Engineer: The target is a GINS subunit domain-containing protein from Candidatus Bathyarchaeota archaeon.

Target sequence: MDYENDYVRCRAVRNIPEIETVGYKLEAIDANREFNTFYWVARELARNGLIEYVDEVLDGNEWTQVHFKERINPAGPPTPLPDEFYPKAYISFKTAEDLNTEVNLNRIRARYRDILESRINRIARLASSEADSPTRLLQPEESHLYDGIHRIVSDWRDSMRRLVEE

Starting minibinder sequence: SDRIRELLRVALAIFVLLERGRPDISSARASSSFDVRPLSSSPSPSSSSADFFFRDRDTDDPYIVRIDRSRGARIVIARAPPR

Backbone model:
């Protein structure tokens, strides 16, 4: 996963100069304008107080709601996560690191770990069934896990079923 | 790479300090992997242009960073020629 090279949406807090570096150029941007750039650029702009993110981080309500939904019905199928959950989590962790908010960073790390373990368990259960893939319930990052588990289980199930047919 | 990101971070920090009228750049270069020095007379808040020499302490790679705060503000980061 290389989220550092994802495009992210930003708003200029103040006038941003034209920036020319080796292999990258950003045109000058007037204050209050929205624009997209690579996350590794956006992070340095944010660290210097030049931009703010637009719908690219998870706020406290979102962390709480996702954490709660994963705990309500632990035997259930995966519930839909917010769009771009894993990229947003990545940026949220990096933002908390950059602001030196160690208590907040530890809190969101703990919630993320709980959510992740719940997702793994739900995805593994779903992937072990013979049911059709419910890809709309999964984030892009989760589909690789689902496919891998499903393929291994299906192959093994087919092999063991051949014992009965012979 | 991490080095280009660090170059950009320091260049932006210098730009912000100069925009605020602060000629002392020591805070912008602190905690960096670069030796940074002005290429001409000390940077001035009243001057629209300043050039800086950056040298990576680990690789010895040299860079020139130009910060132009005139109309159409611009930051240019380029690999410097050999010494």
């Amino acid at each position: 996963m290389d989220y550092e090279n994802d495009y992210v949406r930003c708003r200029a807090v103040r006038n941003i100069p034209e920036i020319e570096t080796v292999g990258y150029k950003l045109e000058a941007i007037d204050a209050n304008r929205e624009f997209n750039t690579f996350y590794w650029v956006a992070r340095e702009l944010a660290r210097n107080g030049l931009i703010e993110y637009v719908d690219e981080v998870l706020d406290g309500n979102e962390w709480t709601q996702v954490h709660f939904k994963e705990r309500i019905n632990p035997a259930g199928p995966p519930t839909p996560l917010p769009d771009e959950f894993y990229p947003k989590a990545y940026i949220s962790f990096k933002t908390a690191e950059d602001l030196n908010t160690e208590v907040n960073l530890n809190r969101i790390r703990a919630r993320y770990r709980d959510i992740l373990e719940s997702r793994i368990n739900r995805i593994a259960r779903l992937a072990s069934s013979e049911a059709d893939s419910p890809t709309r319930l999964l984030q892009p990052e989760e589909s690789h896990l689902y496919d891998g588990i499903h393929r291994i289980v299906s192959d093994w199930r087919d092999s063991m079923r051949r014992l009965v047919e012979e | 790479s991490d080095r280009i990101r660090e170059l950009l971070r320091v260049a932006l920090a210098i730009f912000v300090l100069l925009e605020r009228g602060r000629p002392d750049i020591s805070s912008a270069r602190a905690s960096s992997s670069f030796d940074v020095r002005p290429l001409s007379s000390s940077p001035s808040p009243s001057s629209s242009s300043a050039d800086f020499f950056f040298r990576d302490r680990d690789t010895d790679d040299p860079y020139i960073v130009r910060i132009d705060r005139s109309r159409g503000a611009r930051i240019v980061i380029a690999r410097a020629p050999p010494r």

All structures and binding outcomes here are computed, not measured.

What does Leu12Gln + Arg74Met + Val76Ala in the binder do to the strength of the complex?

Analyst: It greatly weakens the predicted complex, leaving no reliable pose. In the parent, our best design so far, Leu12 on the first helix rests against the target's Glu44, Leu45 and Asn48. Arg74, on the fourth strand, forms salt bridges with the target's Glu18 and Glu20, while Val76 only grazes Glu20. Losing both a hydrophobic contact and a charge pairing could explain the result.

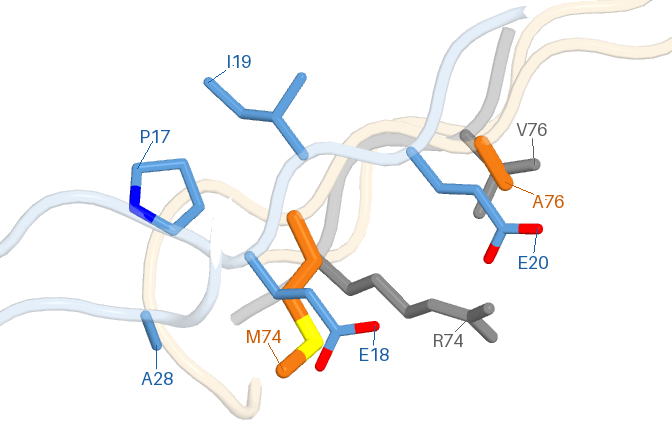
Arg74Met and Val76Ala overlaid on the parent's pose near target Glu18 and Glu20, with old side chains gray, new ones orange and target residues blue. Each close-up shows one of several predicted models, with close polar atoms joined by dashes; the description keeps to bonds found in a majority of the models.

Engineer: If the Arg5Ser + Arg74Lys + Ile75Thr variant were made, would it lose grip on the target?

Analyst: Yes, its predicted grip loosens sharply, with no dependable placement. Arg5 lies against the target's Trp40 and pairs with Glu4, and serine is short and uncharged. Ile75 touches the target's Pro17 while its backbone hydrogen-bonds to Glu18 and Glu20; threonine makes that spot more polar. Lys74 keeps its charge, but the three effects can't be separated.

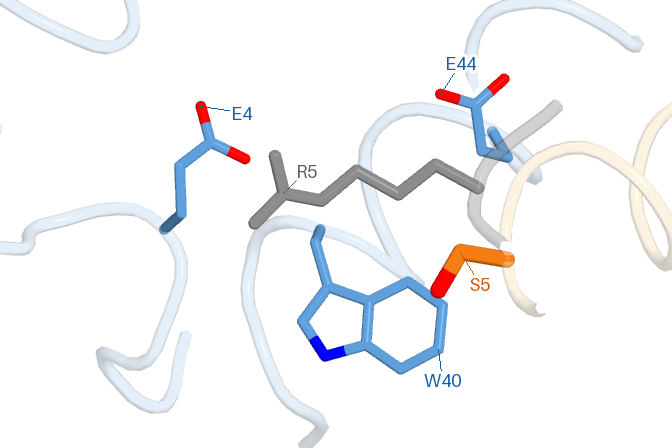
Arg5Ser overlaid on the parent's pose near target Glu4, Trp40 and Glu44.

Engineer: Would Arg5Tyr + Leu8Asn + Ile77Val be preferred over the parent for engaging the target?

Analyst: No, the parent is predicted to bind far better, and the variant has no trustworthy pose. Leu8 sits against the target's Ile19, Val41 and Glu44, a largely hydrophobic patch that probably suits asparagine poorly. Tyrosine also gives up Arg5's charge, and valine shortens Ile77, which contacts the target's Thr21.

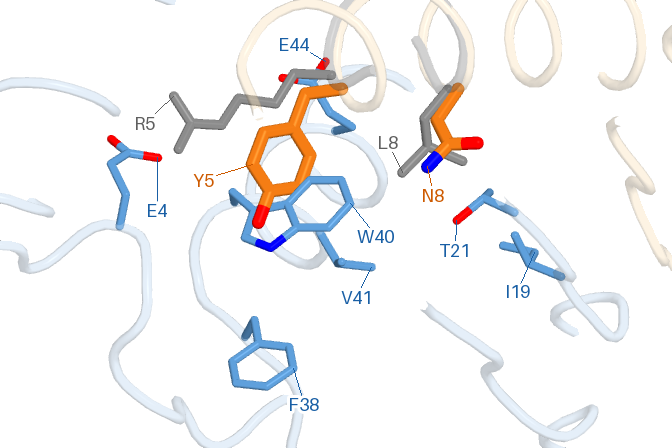
Leu8Asn and Arg5Tyr overlaid on the parent's pose near target Glu4, Ile19, Trp40 and Val41.

Engineer: What's Phe15Trp + Arg29Ile + Ala73Pro likely to do to binding?

Analyst: Likely enhance it, so this design becomes the parent. The contacts don't show why. Trp15 and Pro73 touch the target's Pro17 as their predecessors did, position 73 keeps its backbone hydrogen bond to Glu18, and position 29, on the second helix, makes no lasting contact either way. Proline may stiffen the loop leading into the binding strand, but no single mutation can be credited.

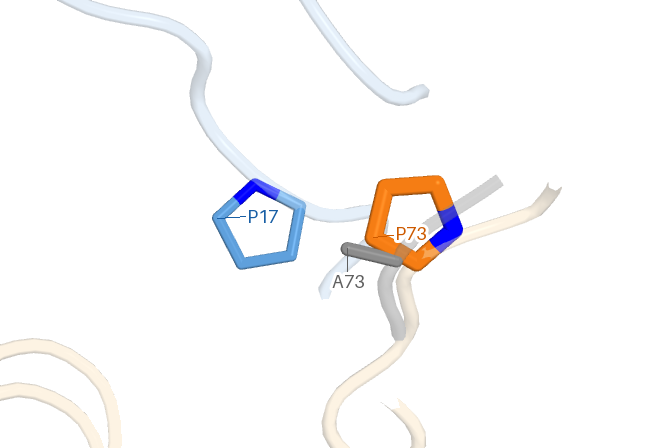
Ala73Pro beside target Pro17.

Engineer: Can you tell me whether Arg5Asn + Leu8Val + Ala13Leu improves or worsens binding?

Analyst: It worsens predicted binding considerably. Leu8 reaches the target's Ile19, Trp40, Val41 and Glu44, whereas Val8 only brushes Trp40 and Glu44. Asn5 loses the salt bridge to Glu4, and the binder's Ile77 loses contact with Thr21. Leu13 preserves the backbone hydrogen bond to the target's Asn48. Valine seems too short to fill the patch.

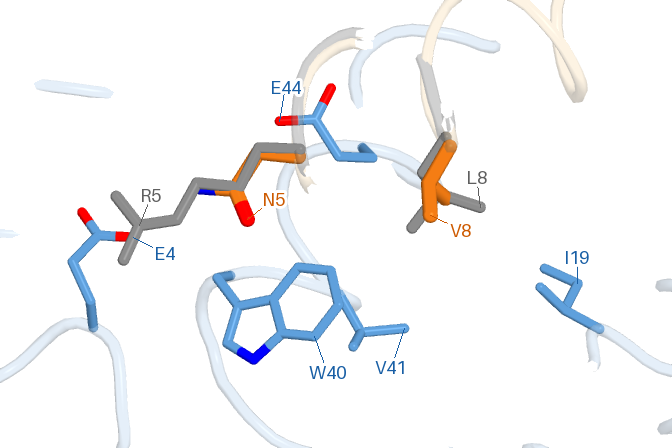
Arg5Asn and Leu8Val near target Glu4, Ile19, Trp40 and Val41.

Engineer: True or false: compared with the parent, Arg5Trp + Leu8Met + Pro73Trp changes binding very little.

Analyst: False; modelled binding deteriorates badly. Trp5 touches the target's Glu4 and Trp40 but cannot form a salt bridge, and Met8 no longer reaches Ile19. Trp73 keeps proline's contacts, though perhaps not its rigidity. New contacts elsewhere, including the binder's Trp15 with the target's Leu50, don't compensate.

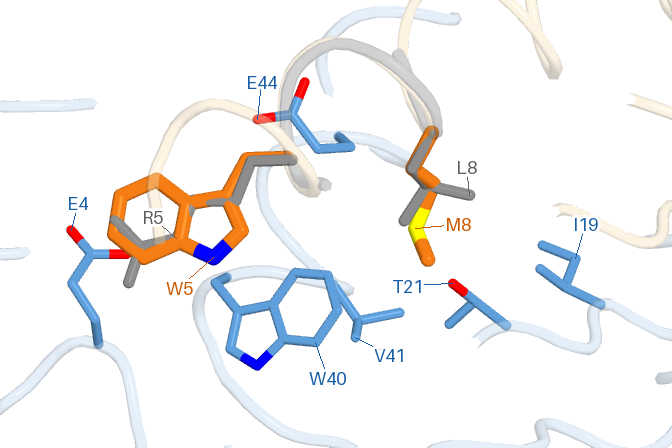
Leu8Met and Arg5Trp near target Glu4, Ile19, Trp40 and Val41.

Engineer: What does Arg5Glu + Leu12Glu + Arg74Lys do to the strength of the complex?

Analyst: It weakens the predicted complex severely, and no convincing pose emerges. Glu5 would face the target's Glu4, turning attraction into repulsion. Glu12 would replace a hydrophobic contact with another negative charge beside the target's Glu44. Those seem likelier causes than the conservative change at 74.

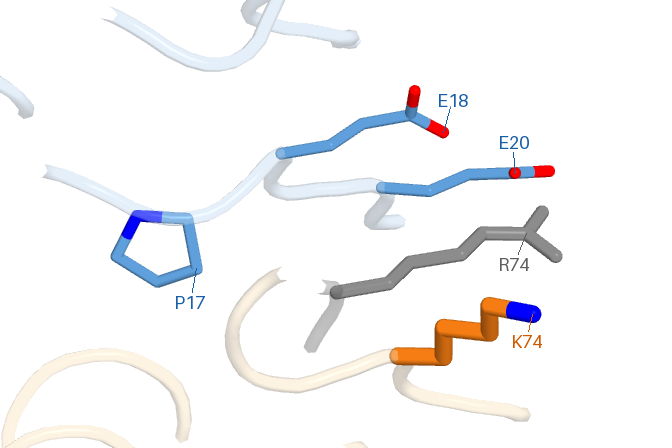
Arg74Lys overlaid on the parent's pose near target Pro17, Glu18 and Glu20.

Engineer: Would an Asp2Ser + Leu12Ile + Val16Leu variant lose grip on the target?

Analyst: Yes, its grip is expected to loosen. Ile12 adds the target's Ile19 and Leu50 to leucine's contacts, and Leu16 touches Asn48 as well as Leu50. Position 2 stays out of the interface. However, the backbone hydrogen bond from the binder's Ala13 to Asn48 disappears. The reshaped side chains may seat the helix less well despite touching more residues.

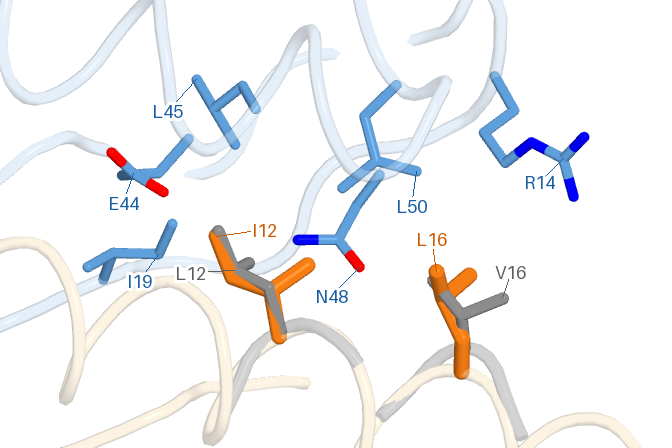
Leu12Ile and Val16Leu near target Ile19, Leu45, Asn48 and Leu50.

Engineer: Would Arg20Asp + Arg74Lys + Arg79Pro be preferred over the parent?

Analyst: Yes, it is predicted to bind better, and it becomes the new parent. The binder's Arg20 sat near the target's Arg14, positive against positive; Asp20 forms a salt bridge there instead. Lys74 keeps both bridges to the target's Glu18 and Glu20 and now also lies against Glu20. Pro79 meets the target's Val22, where arginine had no stable contact. Any of the three could contribute.

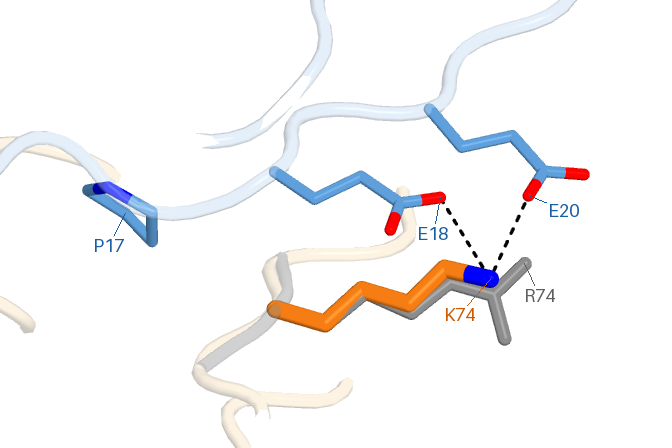
Arg74Lys near target Pro17, Glu18 and Glu20.

Engineer: What's Arg5Val + Pro73Phe + Ile77Val likely to do to binding?

Analyst: Likely diminish it a great deal. Val77 loses isoleucine's backbone hydrogen bond to the target's Glu20 and its contact with Thr21, merely grazing Val22. Val5 gives up the Glu4 salt bridge, and the binder's Ile4 leaves Trp40. Phe73 gains contact with the target's Ile19 and a backbone bond to Glu20, which suggests the strand pairing has rearranged.

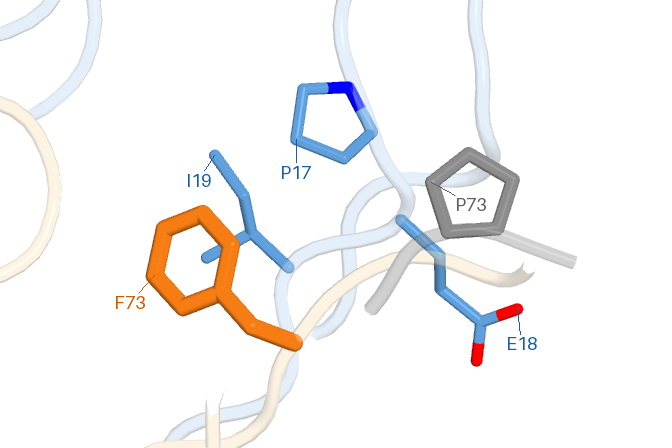
Pro73Phe near target Pro17, Glu18 and Ile19, with the parent overlaid on the variant's pose.

Engineer: Does Glu19Gln + Pro73Val + Ile75Leu improve or worsen binding?

Analyst: It worsens it in the prediction. Leu75 retains the backbone bonds, but its side chain moves from the target's Pro17 to Ile19, and the binder's Ile77 loses Thr21. Val73 keeps proline's contacts, and Gln19 skims the target's Arg14 as glutamate did. Leucine's different branching may disturb the strand's fit.

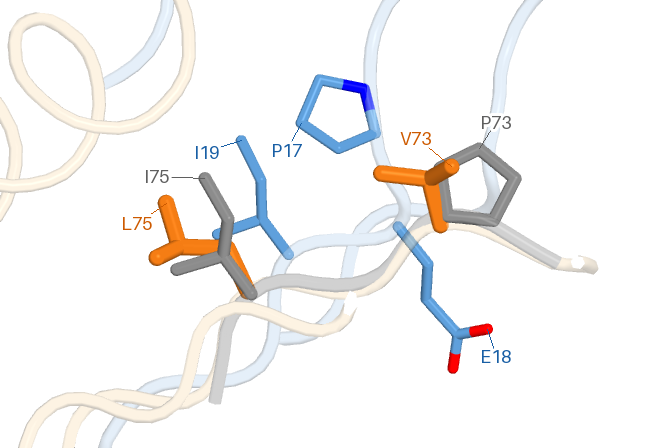
Ile75Leu and Pro73Val near target Pro17, Glu18 and Ile19.

Engineer: True or false: Arg5Tyr + Ile75Val + Pro79Ala changes binding very little.

Analyst: True, as predicted, and the parent stays. Val75, branched near the backbone like isoleucine, keeps the target's Pro17 and both backbone bonds. Tyr5 retains only Trp40, and Ala79 loses Val22, while the binder's Leu12 and Val76 gain contacts with the target's Ile19 and Glu20. So the Glu4 salt bridge and the Val22 contact look dispensable here.

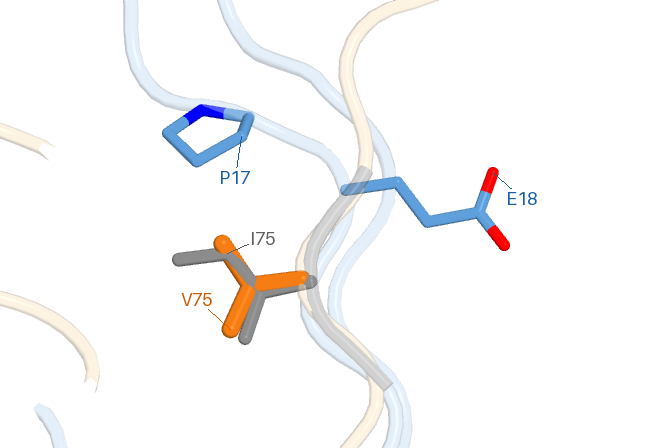
Ile75Val near target Pro17 and Glu18.

Engineer: What does Leu8Phe + Ile75Leu + Val76Gly do to the strength of the complex?

Analyst: It weakens the modelled complex greatly, and the binder shifts position. Phe8 reaches beyond leucine's patch to the target's Tyr24 and Leu26, but Leu75 loses its hold on the target, backbone bonds included. Gly76 only brushes the target's Asp30, and the binder's Lys74 loses its bridge to Glu18. The bulky ring may displace the helix, while flexible glycine may destabilize the strand.

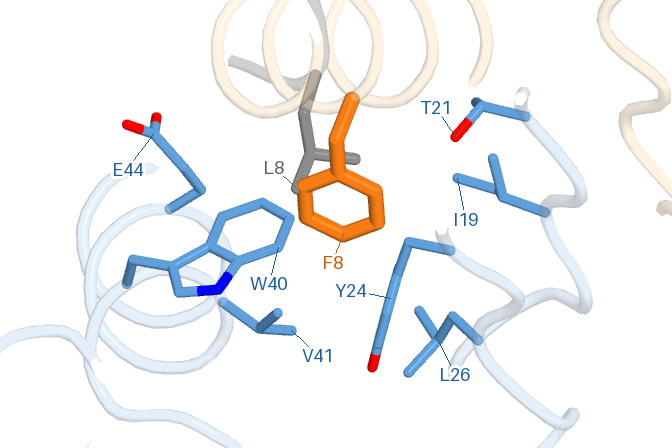
Leu8Phe near target Ile19, Tyr24, Leu26, Trp40 and Val41.

Engineer: Would an Arg5Val + Arg9Ala + Pro79His variant lose grip on the target?

Analyst: No, its predicted grip is about the same, so the parent is kept. Val5 still touches the target's Trp40 and Glu44, and Ala9 still touches Glu44. The Glu4 salt bridge and position 9's backbone bond to Asn48 go, but so do the like-charge encounters with the target's Arg43 and Arg47, which may offset them. His79 hardly reaches Val22.

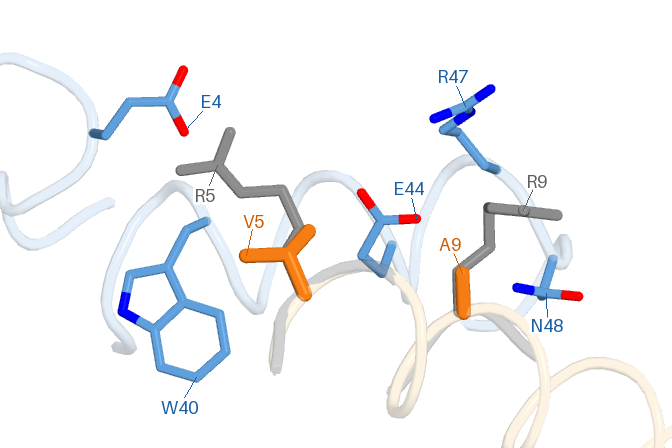
Arg5Val and Arg9Ala near target Glu4, Trp40, Glu44, Arg47 and Asn48.

Engineer: Would Arg9Lys + Lys74Met + Ile77Tyr be preferred over the parent?

Analyst: No, the parent is expected to bind much better; the variant finds no credible pose. Lys9 keeps a positive charge near the target's Arg47, a modest change. Met74 cannot form salt bridges with the target's Glu18 and Glu20, and Tyr77 brings a large ring to the Thr21 contact. The two strand mutations are the likelier causes.

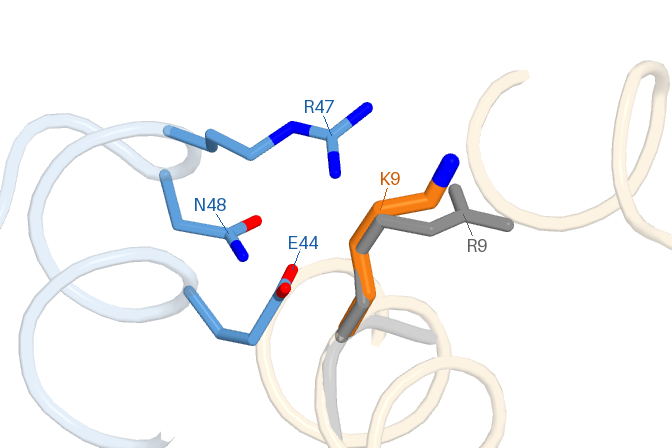
Arg9Lys near target Glu44, Arg47 and Asn48.

Engineer: What's Leu12Met + Val16Met + Ile77Leu likely to do to binding?

Analyst: Likely diminish it substantially. Met12 keeps the target's Leu45 but trades Glu44 and Asn48 for Pro17, Ile19 and Leu50. Met16 extends beyond Leu50 to Arg14 and Asn48. Leu77 keeps its contacts and adds a backbone bond to the target's Thr21. As in the earlier design changing both 12 and 16, the binder's Ala13 loses its bond to Asn48, again suggesting a poorly seated helix.

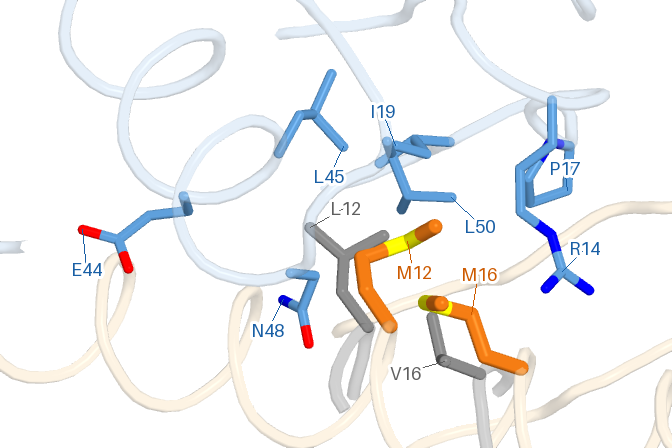
Leu12Met and Val16Met near target Arg14, Pro17, Leu45, Asn48 and Leu50.

Engineer: Does Arg9Ile + Leu12Glu + Ala13Val improve or worsen binding?

Analyst: It worsens predicted binding drastically, with no reliable pose. Glu12 would again put a charge against the target's Leu45 and beside Glu44. Positions 9 and 13 both hydrogen-bond through the backbone to the target's Asn48 in the parent, and isoleucine and valine are less helix-friendly than the residues they replace, which may add to the damage.

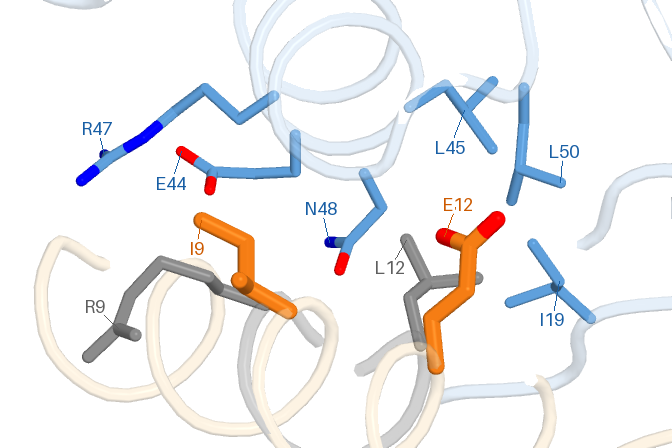
Leu12Glu and Arg9Ile overlaid on the parent's pose near target Glu44, Leu45, Arg47 and Asn48.

Engineer: Which design comes out best overall?

Analyst: The one carrying Phe15Trp + Arg20Asp + Arg29Ile + Ala73Pro + Arg74Lys + Arg79Pro. It has a confidently modelled interface and is predicted to bind better than the start.

Its sequence: SDRIRELLRVALAIWVLLEDGRPDISSAIASSSFDVRPLSSSPSPSSSSADFFFRDRDTDDPYIVRIDRSRGPKIVIAPAPPR

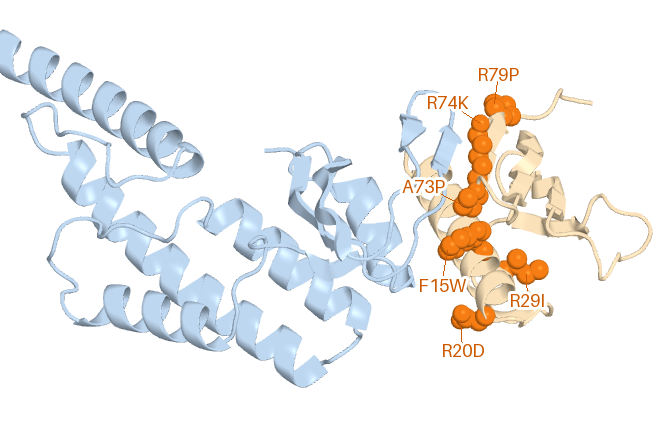
The whole final complex, with the target pale blue, the binder pale orange and side chains that differ from the start as orange spheres.

Engineer: What does this target want from a binder?

Analyst: The predictions favor a helix with snug hydrophobic contacts, plus a strand paired with the target's Glu18 to Thr21. Mutations came in threes, so individual preferences are inferences.

On the binder's helix, they favor leucine at 8, against the target's Ile19, Trp40 and Val41, and at 12, against Leu45. Every design replacing either fared worse. Ala13 and Val16 suit the target's Asn48 and Leu50, Trp15 rests on Pro17, and Asp20 complements Arg14.

Along the binder's loop and strand, they favor proline at 73, a positive residue at 74 facing the target's Glu18 and Glu20, isoleucine or valine at 75, and isoleucine at 77. Binder positions 5, 9 and 79 look more tolerant.

The things to avoid are polar or charged replacements for the two leucines, an uncharged residue at 74, and bulk that adds contacts at the expense of backbone hydrogen bonds.